User: The target is a phage tail assembly chaperone protein from an uncultured Caudovirales phage.

Target sequence: MNKAEIKNSIITNIIVVDPNNIPDWCADWPEATELCDIGGSYVDGVFIPKPQPTPEPPPLEQQQAARALAYKNEADPIFFKAQRGEATQQEWLDKIEEIKLRYPYPEVIA

Starting nanobody, numbered sequentially like the target: EVQLVESGGGLVEAGGSLRLSCVASGLTSDDYFMAWFRQVPGQEREFVSHIIWIDGSTYYADSVKGRFTISRDNAKNAMYLQMNELKPDDTAVYYCAAFLFRRSGGLLIPTKAFWGQGTQVTVSS

Computed backbone of the complex, before any changes:
Amino acid sequence: MNKAEIKNSIITNIIVVDPNNIPDWCADWPEATELCDIGGSYVDGVFIPKPQPTPEPPPLEQQQAARALAYKNEADPIFFKAQRGEATQQEWLDKIEEIKLRYPYPEVIA
Amino acid sequence: EVQLVESGGGLVEAGGSLRLSCVASGLTSDDYFMAWFRQVPGQEREFVSHIIWIDGSTYYADSVKGRFTISRDNAKNAMYLQMNELKPDDTAVYYCAAFLFRRSGGLLIPTKAFWGQGTQVTVSS
């Protein structure tokens, strides 16, 4: 069983203890759940996970240039192979979507 | 408007050679590629060869590799197919085609296709 050390509503440590022989010094510590991460919060008996920072994608112009290069080097050959019967149109479309996922655009603020 | 004018078809004995020509007019950008297709009655059109006008890259169907050579003359806006070691299985109507595209954000977007009238190639045994 896992026990969470709490200081100022913050999880500072997680230890493994024998559930049949819990030491006195951690007897008051709450049992850690799946939401329990070091640096997260423990408030009113509830574990609140640490907010995970999401990196902002690079600037729009950089992502547009990266996509353009990837389309030229990776998607265009598949398009021409499909015209020759050596690939399918779906394979070409799938490559385009993979490139878009690899180089996401930053969120546009109106 | 875009027009493709084909010539050079005919009757030839097996093992012989023919040279097909396709002269294009009305193509106003570098954003296209040209190709040869062939069709036997009752069958779908089969890719033969293409040349990508931007960089001059050439490609061939496996059935014609080593026997056919595609080339271009930019000054005449013409494409050629040199066909050597012809076989009866090469008998078909041969079509010149131009496939136009544009780029948007670097993505190739096909727009329109133009086809020639077709030229008959007949290879006798």

Reply: All the structures and outcomes here come from computational predictions, and none has been checked by experiment.

User: What happens with Ile52→Trp and Phe101→Trp in the nanobody? Ile52 in CDR2 rests against the target's Phe80, while Phe101 in CDR3 has no consistent contact.

Reply: This variant is predicted to bind far worse, so the starting design remains the template, the best so far. No reliable binding pose emerges. Tryptophan may be too bulky for the space Ile52 fills, though the two mutations cannot be separated here.

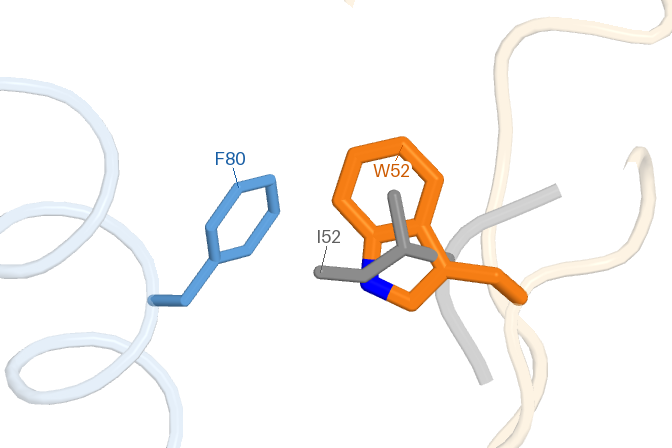
Ile52→Trp beside the target's Phe80, with the old side chain in gray, the new one in orange and target residues in blue. Dashes in these pictures mark polar contacts in a single prediction; the text counts only contacts that most of the models share.

User: How about Ile52→Glu with Leu107→Arg? Leu107 in CDR3 lies against the target's Tyr71 and Ile96.

Reply: Predicted affinity decreases, and the nanobody's placement becomes uncertain. Both mutations put a charge where a hydrocarbon side chain meets a nonpolar surface, which probably makes that surface costly to bury.

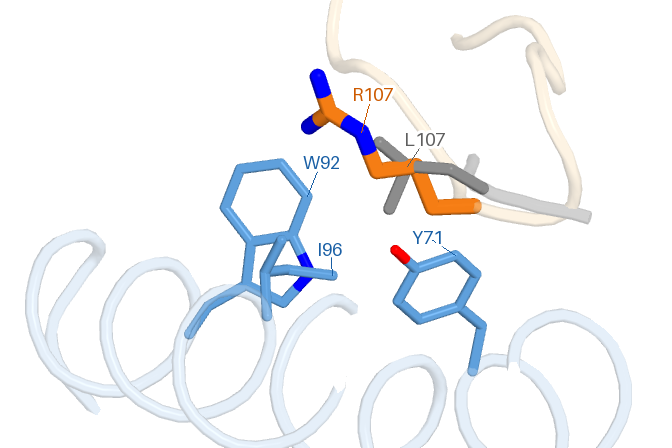
Leu107→Arg near the target's Tyr71, Trp92 and Ile96.

User: And Ile52→Met with Pro110→Tyr? Pro110 in CDR3 nestles against the target's Phe79 and Trp92.

Reply: The pair scores below the template, with no dependable pose. Proline both restrains the backbone and offers a compact ring to aromatic neighbors, and tyrosine may do neither job. The more flexible methionine could also contribute.

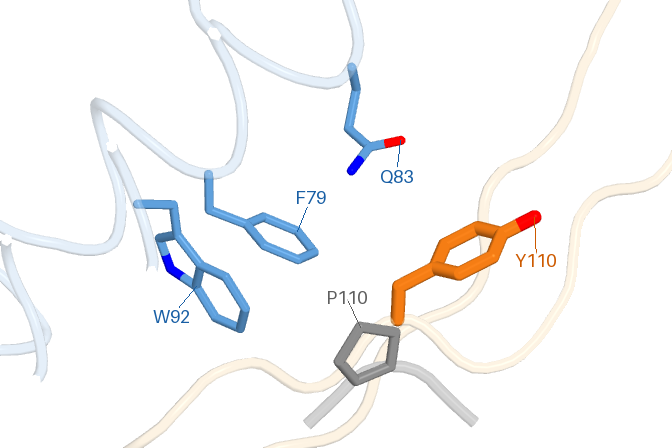
Pro110→Tyr with the target's Phe79, Gln83 and Trp92.

User: In CDR3, Gly106 grazes the target's Ala68 and Tyr71, and Leu108 contacts its Phe79 and Phe80. What do Gly106→Glu and Leu108→Phe do?

Reply: They are predicted to destabilize the complex severely, and the binding geometry is unresolved. Both add bulk close to the target, so crowding is plausible. Glycine may also permit a turn that other residues resist.

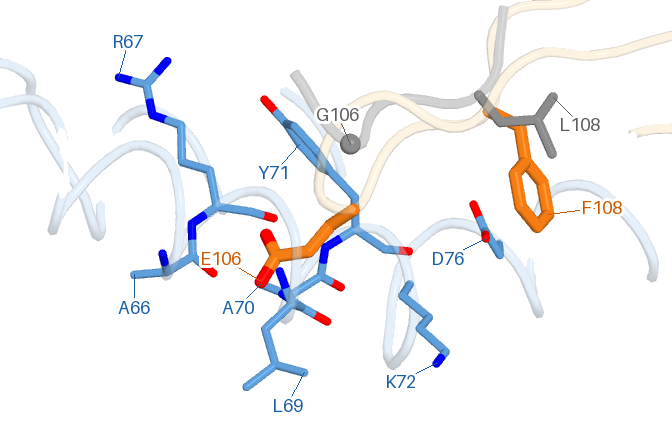
Leu108→Phe and Gly106→Glu overlaid on the template's pose, near target residues including Tyr71, Lys72 and Asp76.

User: What about Asp30→Gly and Arg103→Tyr? Asp30 in CDR1 has no regular partner, and Arg103 in CDR3 forms a salt bridge with the target's Asp76.

Reply: Together they are predicted to be very harmful, leaving no trustworthy pose. Tyrosine cannot form the salt bridge, and glycine may loosen CDR1, but this variant does not show which matters.

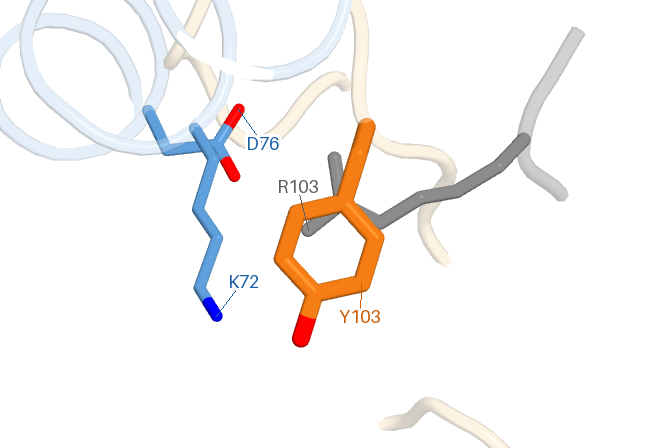
Arg103→Tyr overlaid on the template's pose, beside the target's Lys72 and Asp76.

User: Suppose we combine Tyr59→Lys, Phe99→Met and Gly106→Tyr. Tyr59 in CDR2 leans on the target's Arg84, Phe99 in CDR3 brushes its Gln83, and Gly106 skims its Ala68 and Tyr71.

Reply: Predicted affinity decreases sharply, and no clear docking position appears. Lysine would replace an aromatic ring with a positive charge beside the target's arginine, while tyrosine may not fit where glycine sits.

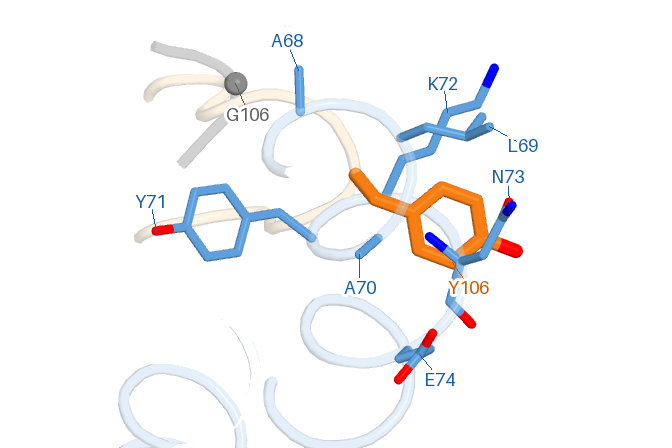
Gly106→Tyr overlaid on the template's pose, along the target's Ala68 to Glu74.

User: What about Phe101→Trp with Gly105→Ile? Phe101 has no lasting contact, and Gly105 in CDR3 only just reaches the target's Ala68 and Tyr71.

Reply: This variant is predicted to bind far better and becomes the template. Trp101 meets the target's Phe80, Ile105 meets its Gln64, and the nanobody's Leu108 gains contact with Asp76. The larger side chains probably bury surface that was unused, though neither earns the credit alone. Trp101 can evidently be accommodated, which casts suspicion on Trp52 in the first variant.

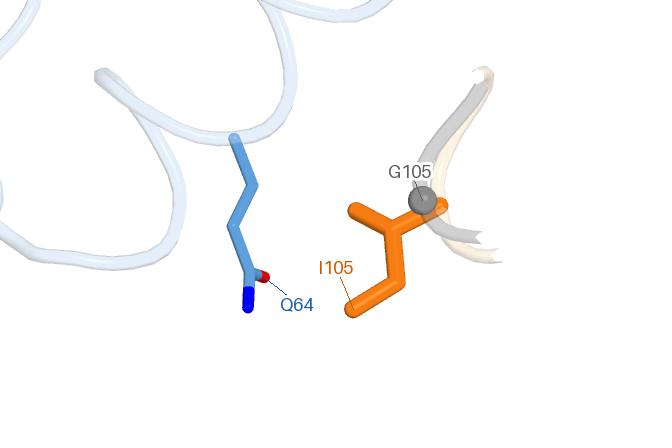
Gly105→Ile beside the target's Gln64.

User: On this template, how do Tyr59→Leu and Pro110→Val fare? The old residues touch the target's Arg84 and its Phe79 and Trp92, respectively.

Reply: They score far below the template, without a credible pose. Both replacements are hydrophobic, so that property alone seems insufficient. Tyrosine's flat face, proline's rigidity or both may be needed.

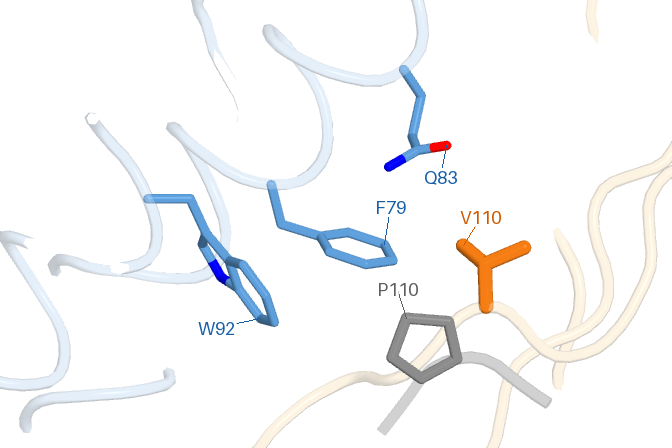
Pro110→Val with the target's Phe79, Gln83 and Trp92.

User: What if both mutations are in CDR2, Ile52→Met and Tyr59→Gln, where the old residues meet the target's Phe80 and Arg84?

Reply: The combination is predicted to be strongly harmful, and the nanobody has no well-defined placement. A branched side chain and a ring give way to flexible chains, which may fit these target residues less snugly.

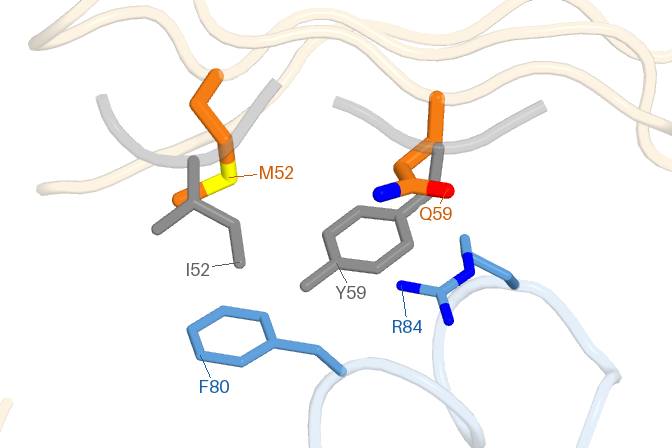
Ile52→Met and Tyr59→Gln near the target's Phe80 and Arg84.

User: How about Ile52→Glu with Ile105→Gly? These isoleucines contact the target's Phe80 and Gln64, respectively.

Reply: Predicted affinity decreases steeply. Glu52 finds no stable partner, and Gly105 merely brushes the target's Tyr71. The nanobody's Phe33 loses Phe79, and its His50 loses both Phe80 and a hydrogen bond to Arg84. Its Trp101 picks up Phe79 and its Leu108 picks up Phe80, but these apparently cannot make up for removing two well-packed side chains.

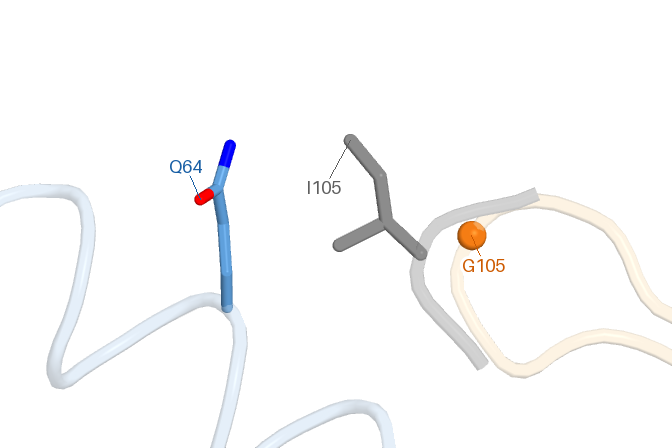
Ile105→Gly beside the target's Gln64.

User: Consider Tyr59→Phe, Arg103→Trp and Ile105→Val. The old residues meet the target's Arg84, Asp76 and Gln64, in that order.

Reply: This trio is predicted to bind much worse, and its pose is uncertain. Two mutations are conservative, removing only a hydroxyl and a single carbon, while the third replaces a charge with a bulky ring. With no reliable contacts to inspect, the cause stays open.

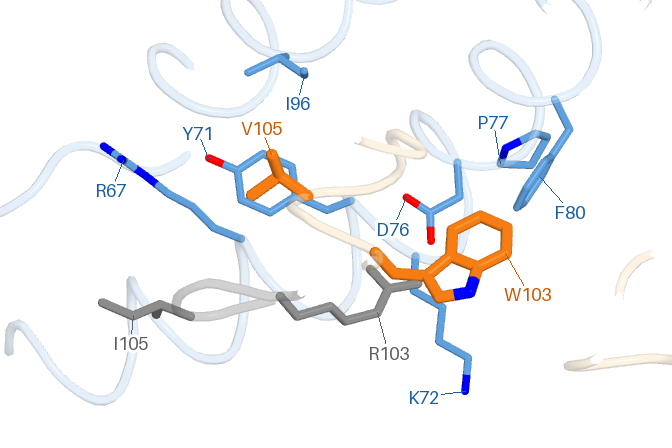
Arg103→Trp and Ile105→Val overlaid on the template's pose, near target residues including Tyr71, Asp76 and Phe80.

User: What do Ile105→Leu and Leu108→Val do? Ile105 sits against the target's Gln64, and Leu108 against its Asp76 and Phe79.

Reply: The variant scores below the template. Leu105 only grazes the target's Gln64, Ala68 and Tyr71, while Val108 keeps Phe79 but loses Asp76. Branching and reach seem to matter even among similar hydrophobic side chains.

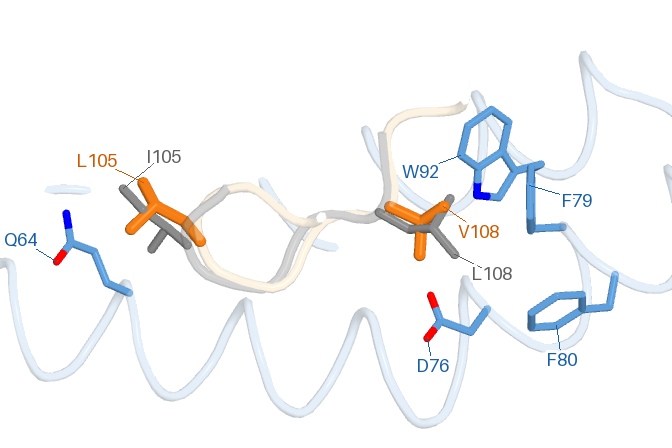
Leu108→Val and Ile105→Leu with the target's Gln64, Asp76, Phe79, Phe80 and Trp92.

User: And Phe33→Asn with His50→Trp? Phe33 in CDR1 touches the target's Phe79, Phe80 and Gln83. His50 in CDR2 touches its Phe80 and Arg84, and hydrogen-bonds to the latter.

Reply: These are predicted to destabilize the complex substantially. Asn33 hydrogen-bonds to the target's Gln83 but leaves both phenylalanines, and Trp50 contacts Phe80 and Gln83 but abandons Arg84. The nanobody's Phe99, Trp101 and Leu108 gain contacts with Gln83, Phe79 and Phe80, respectively. Losing nonpolar packing at 33 and the link to Arg84 probably outweighs those gains.

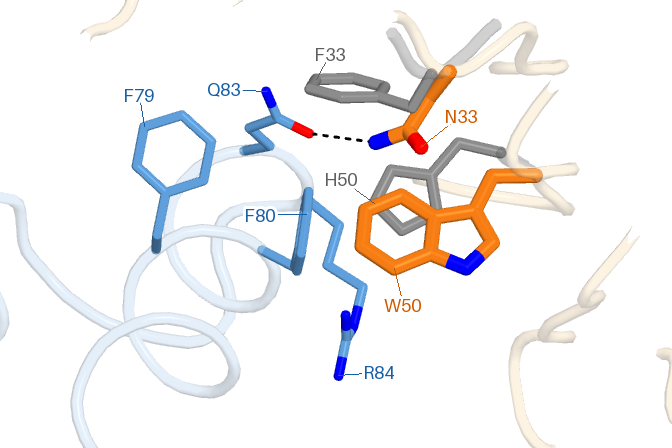
His50→Trp and Phe33→Asn with the target's Phe79, Phe80, Gln83 and Arg84.

User: What about Phe33→Ile, at that same patch, with Ile54→Ser? Ile54 in CDR2 has no persistent target contact.

Reply: The pair is predicted to be helpful, and this variant becomes the template. Ile33 keeps the target's Phe80 and Gln83 but gives up Phe79, and Ser54 still has no steady partner. The nanobody's Leu108 gains Phe80 as its His50 loses it. The contacts do not clearly explain the gain, although a smaller nonpolar residue at 33 may let its neighbors settle better.

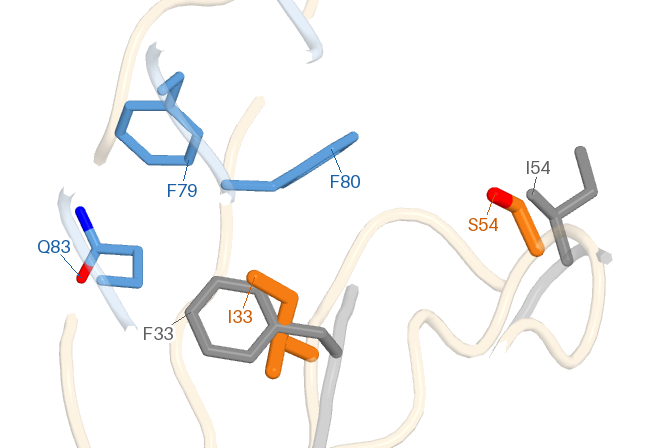
Phe33→Ile and Ile54→Ser, with the target's Phe79, Phe80 and Gln83.

User: How do Tyr59→Arg, Arg103→Ser and Gly106→Arg compare? Tyr59 meets the target's Arg84, Arg103 pairs with its Asp76, and Gly106 lightly touches its Ala68 and Tyr71.

Reply: They score well below the template and yield no convincing pose. Arg59 could be repelled by the target's Arg84, and Arg106 again puts a large side chain at a close approach. The effect of Ser103 cannot be separated from theirs.

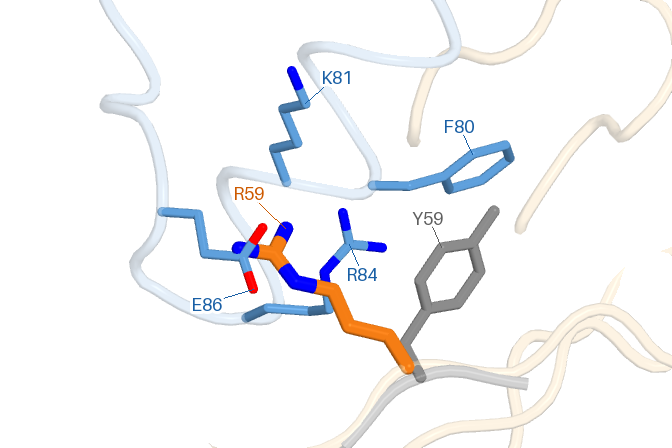
Tyr59→Arg overlaid on the template's pose, near the target's Phe80, Lys81, Arg84 and Glu86.

User: What about His50→Lys, Ile52→Met and Tyr59→Glu? His50 and Tyr59 both contact the target's Arg84, and Ile52 its Phe80.

Reply: Predicted affinity decreases greatly, with no settled binding mode. Glutamate could in principle pair with the target's Arg84, but lysine brings a like charge close to it, and both rings that touched it are gone. Shape may count for more here than an available opposite charge.

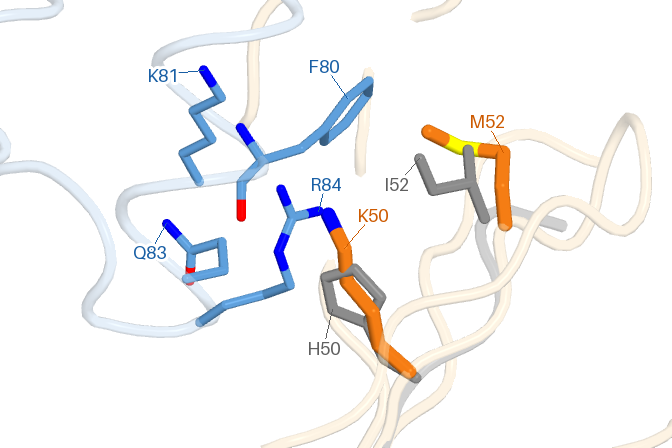
His50→Lys and Ile52→Met overlaid on the template's pose, near the target's Phe80, Lys81, Gln83 and Arg84.

User: And Ile105→Gln with Leu108→Phe? Ile105 contacts the target's Gln64, and Leu108 now spans its Asp76, Phe79 and Phe80.

Reply: This variant is predicted to bind considerably worse. Gln105 makes only glancing contact with the target's Gln64, Ala68 and Tyr71. Phe108 keeps all three partners, but the nanobody's Trp101 loses Phe80. The larger ring may displace Trp101, compounding the looser fit at 105.

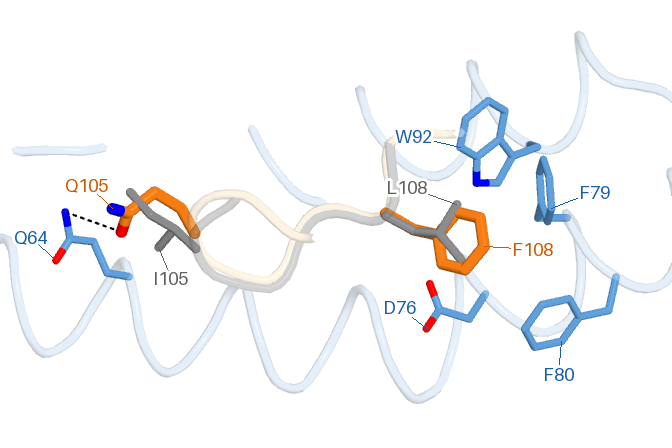
Leu108→Phe and Ile105→Gln with the target's Gln64, Asp76, Phe79, Phe80 and Trp92.

User: What happens with Ile105→Val and Leu107→Pro? Ile105 rests on the target's Gln64, and Leu107 on its Tyr71 and Ile96.

Reply: They are predicted to be markedly harmful. Val105 loses the target's Gln64 and just skims Ala68 and Tyr71, so it is probably too short. Pro107 retains both partners, but may cover them less fully or strain the loop.

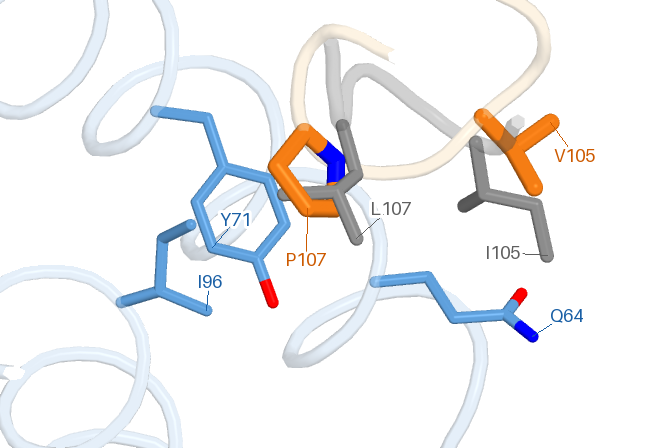
Leu107→Pro and Ile105→Val with the target's Gln64, Tyr71 and Ile96.

User: How about Phe99→Ile, Arg103→Tyr and Ser104→Asp in CDR3? Phe99 brushes the target's Gln83, Arg103 has its salt bridge to Asp76, and Ser104 has no consistent contact.

Reply: Predicted affinity increases, making this the new template. Ile99 packs against the target's Gln83, and the nanobody's Trp101 adds Phe79. Tyr103 only grazes Asp76, and Asp104 has no steady partner. Better packing may offset the lost salt bridge, though no mutation is isolated. Since Tyr103 also appeared with Gly30, that earlier loss may reflect the glycine or the different template.

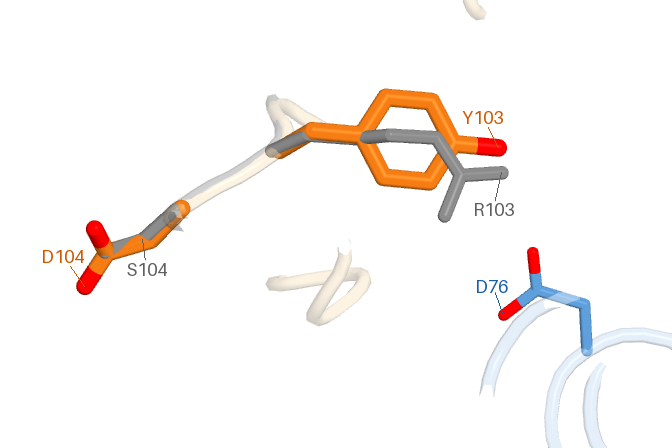
Arg103→Tyr and Ser104→Asp, with the target's Asp76.

User: Which design is best overall?

Reply: The current template, which has a confidently modelled interface and is predicted to bind far better than the start. It carries Phe33→Ile, Ile54→Ser, Phe99→Ile, Phe101→Trp, Arg103→Tyr, Ser104→Asp and Gly105→Ile.

Its sequence: EVQLVESGGGLVEAGGSLRLSCVASGLTSDDYIMAWFRQVPGQEREFVSHIIWSDGSTYYADSVKGRFTISRDNAKNAMYLQMNELKPDDTAVYYCAAILWRYDIGLLIPTKAFWGQGTQVTVSS

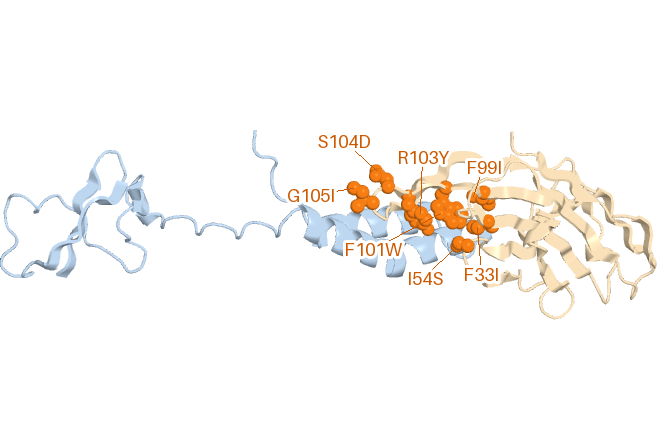
The whole final complex, with the target in pale blue, the nanobody in pale orange and side chains that differ from the start as orange spheres.

User: So what does this target want from a binder?

Reply: The predictions favor closely fitted, mostly nonpolar side chains on its helices. At the center, the target's Phe79 and Phe80 are covered by the nanobody's Trp101 and Leu108, with Ile33 and Ile52 on Phe80 and Pro110 between Phe79 and Trp92. Nanobody Leu107 covers the target's Tyr71 and Ile96, while Ile33 and Ile99 meet its Gln83. At 105, isoleucine reaches the target's Gln64 in a way that glycine, valine, leucine and glutamine do not.

Around the target's Arg84, the predictions favor rings: the nanobody's framework Phe47, which is never varied, Tyr59, and His50 with its hydrogen bond. The salt bridge to the target's Asp76 appears dispensable, at least alongside Ile99 and Asp104.

They disfavor charges at nanobody positions 52 and 107, extra bulk at 50, 52, 106 and 108, and replacing Tyr59 or Pro110, even with something hydrophobic. Because every variant combines mutations, these preferences are inferred from patterns across variants.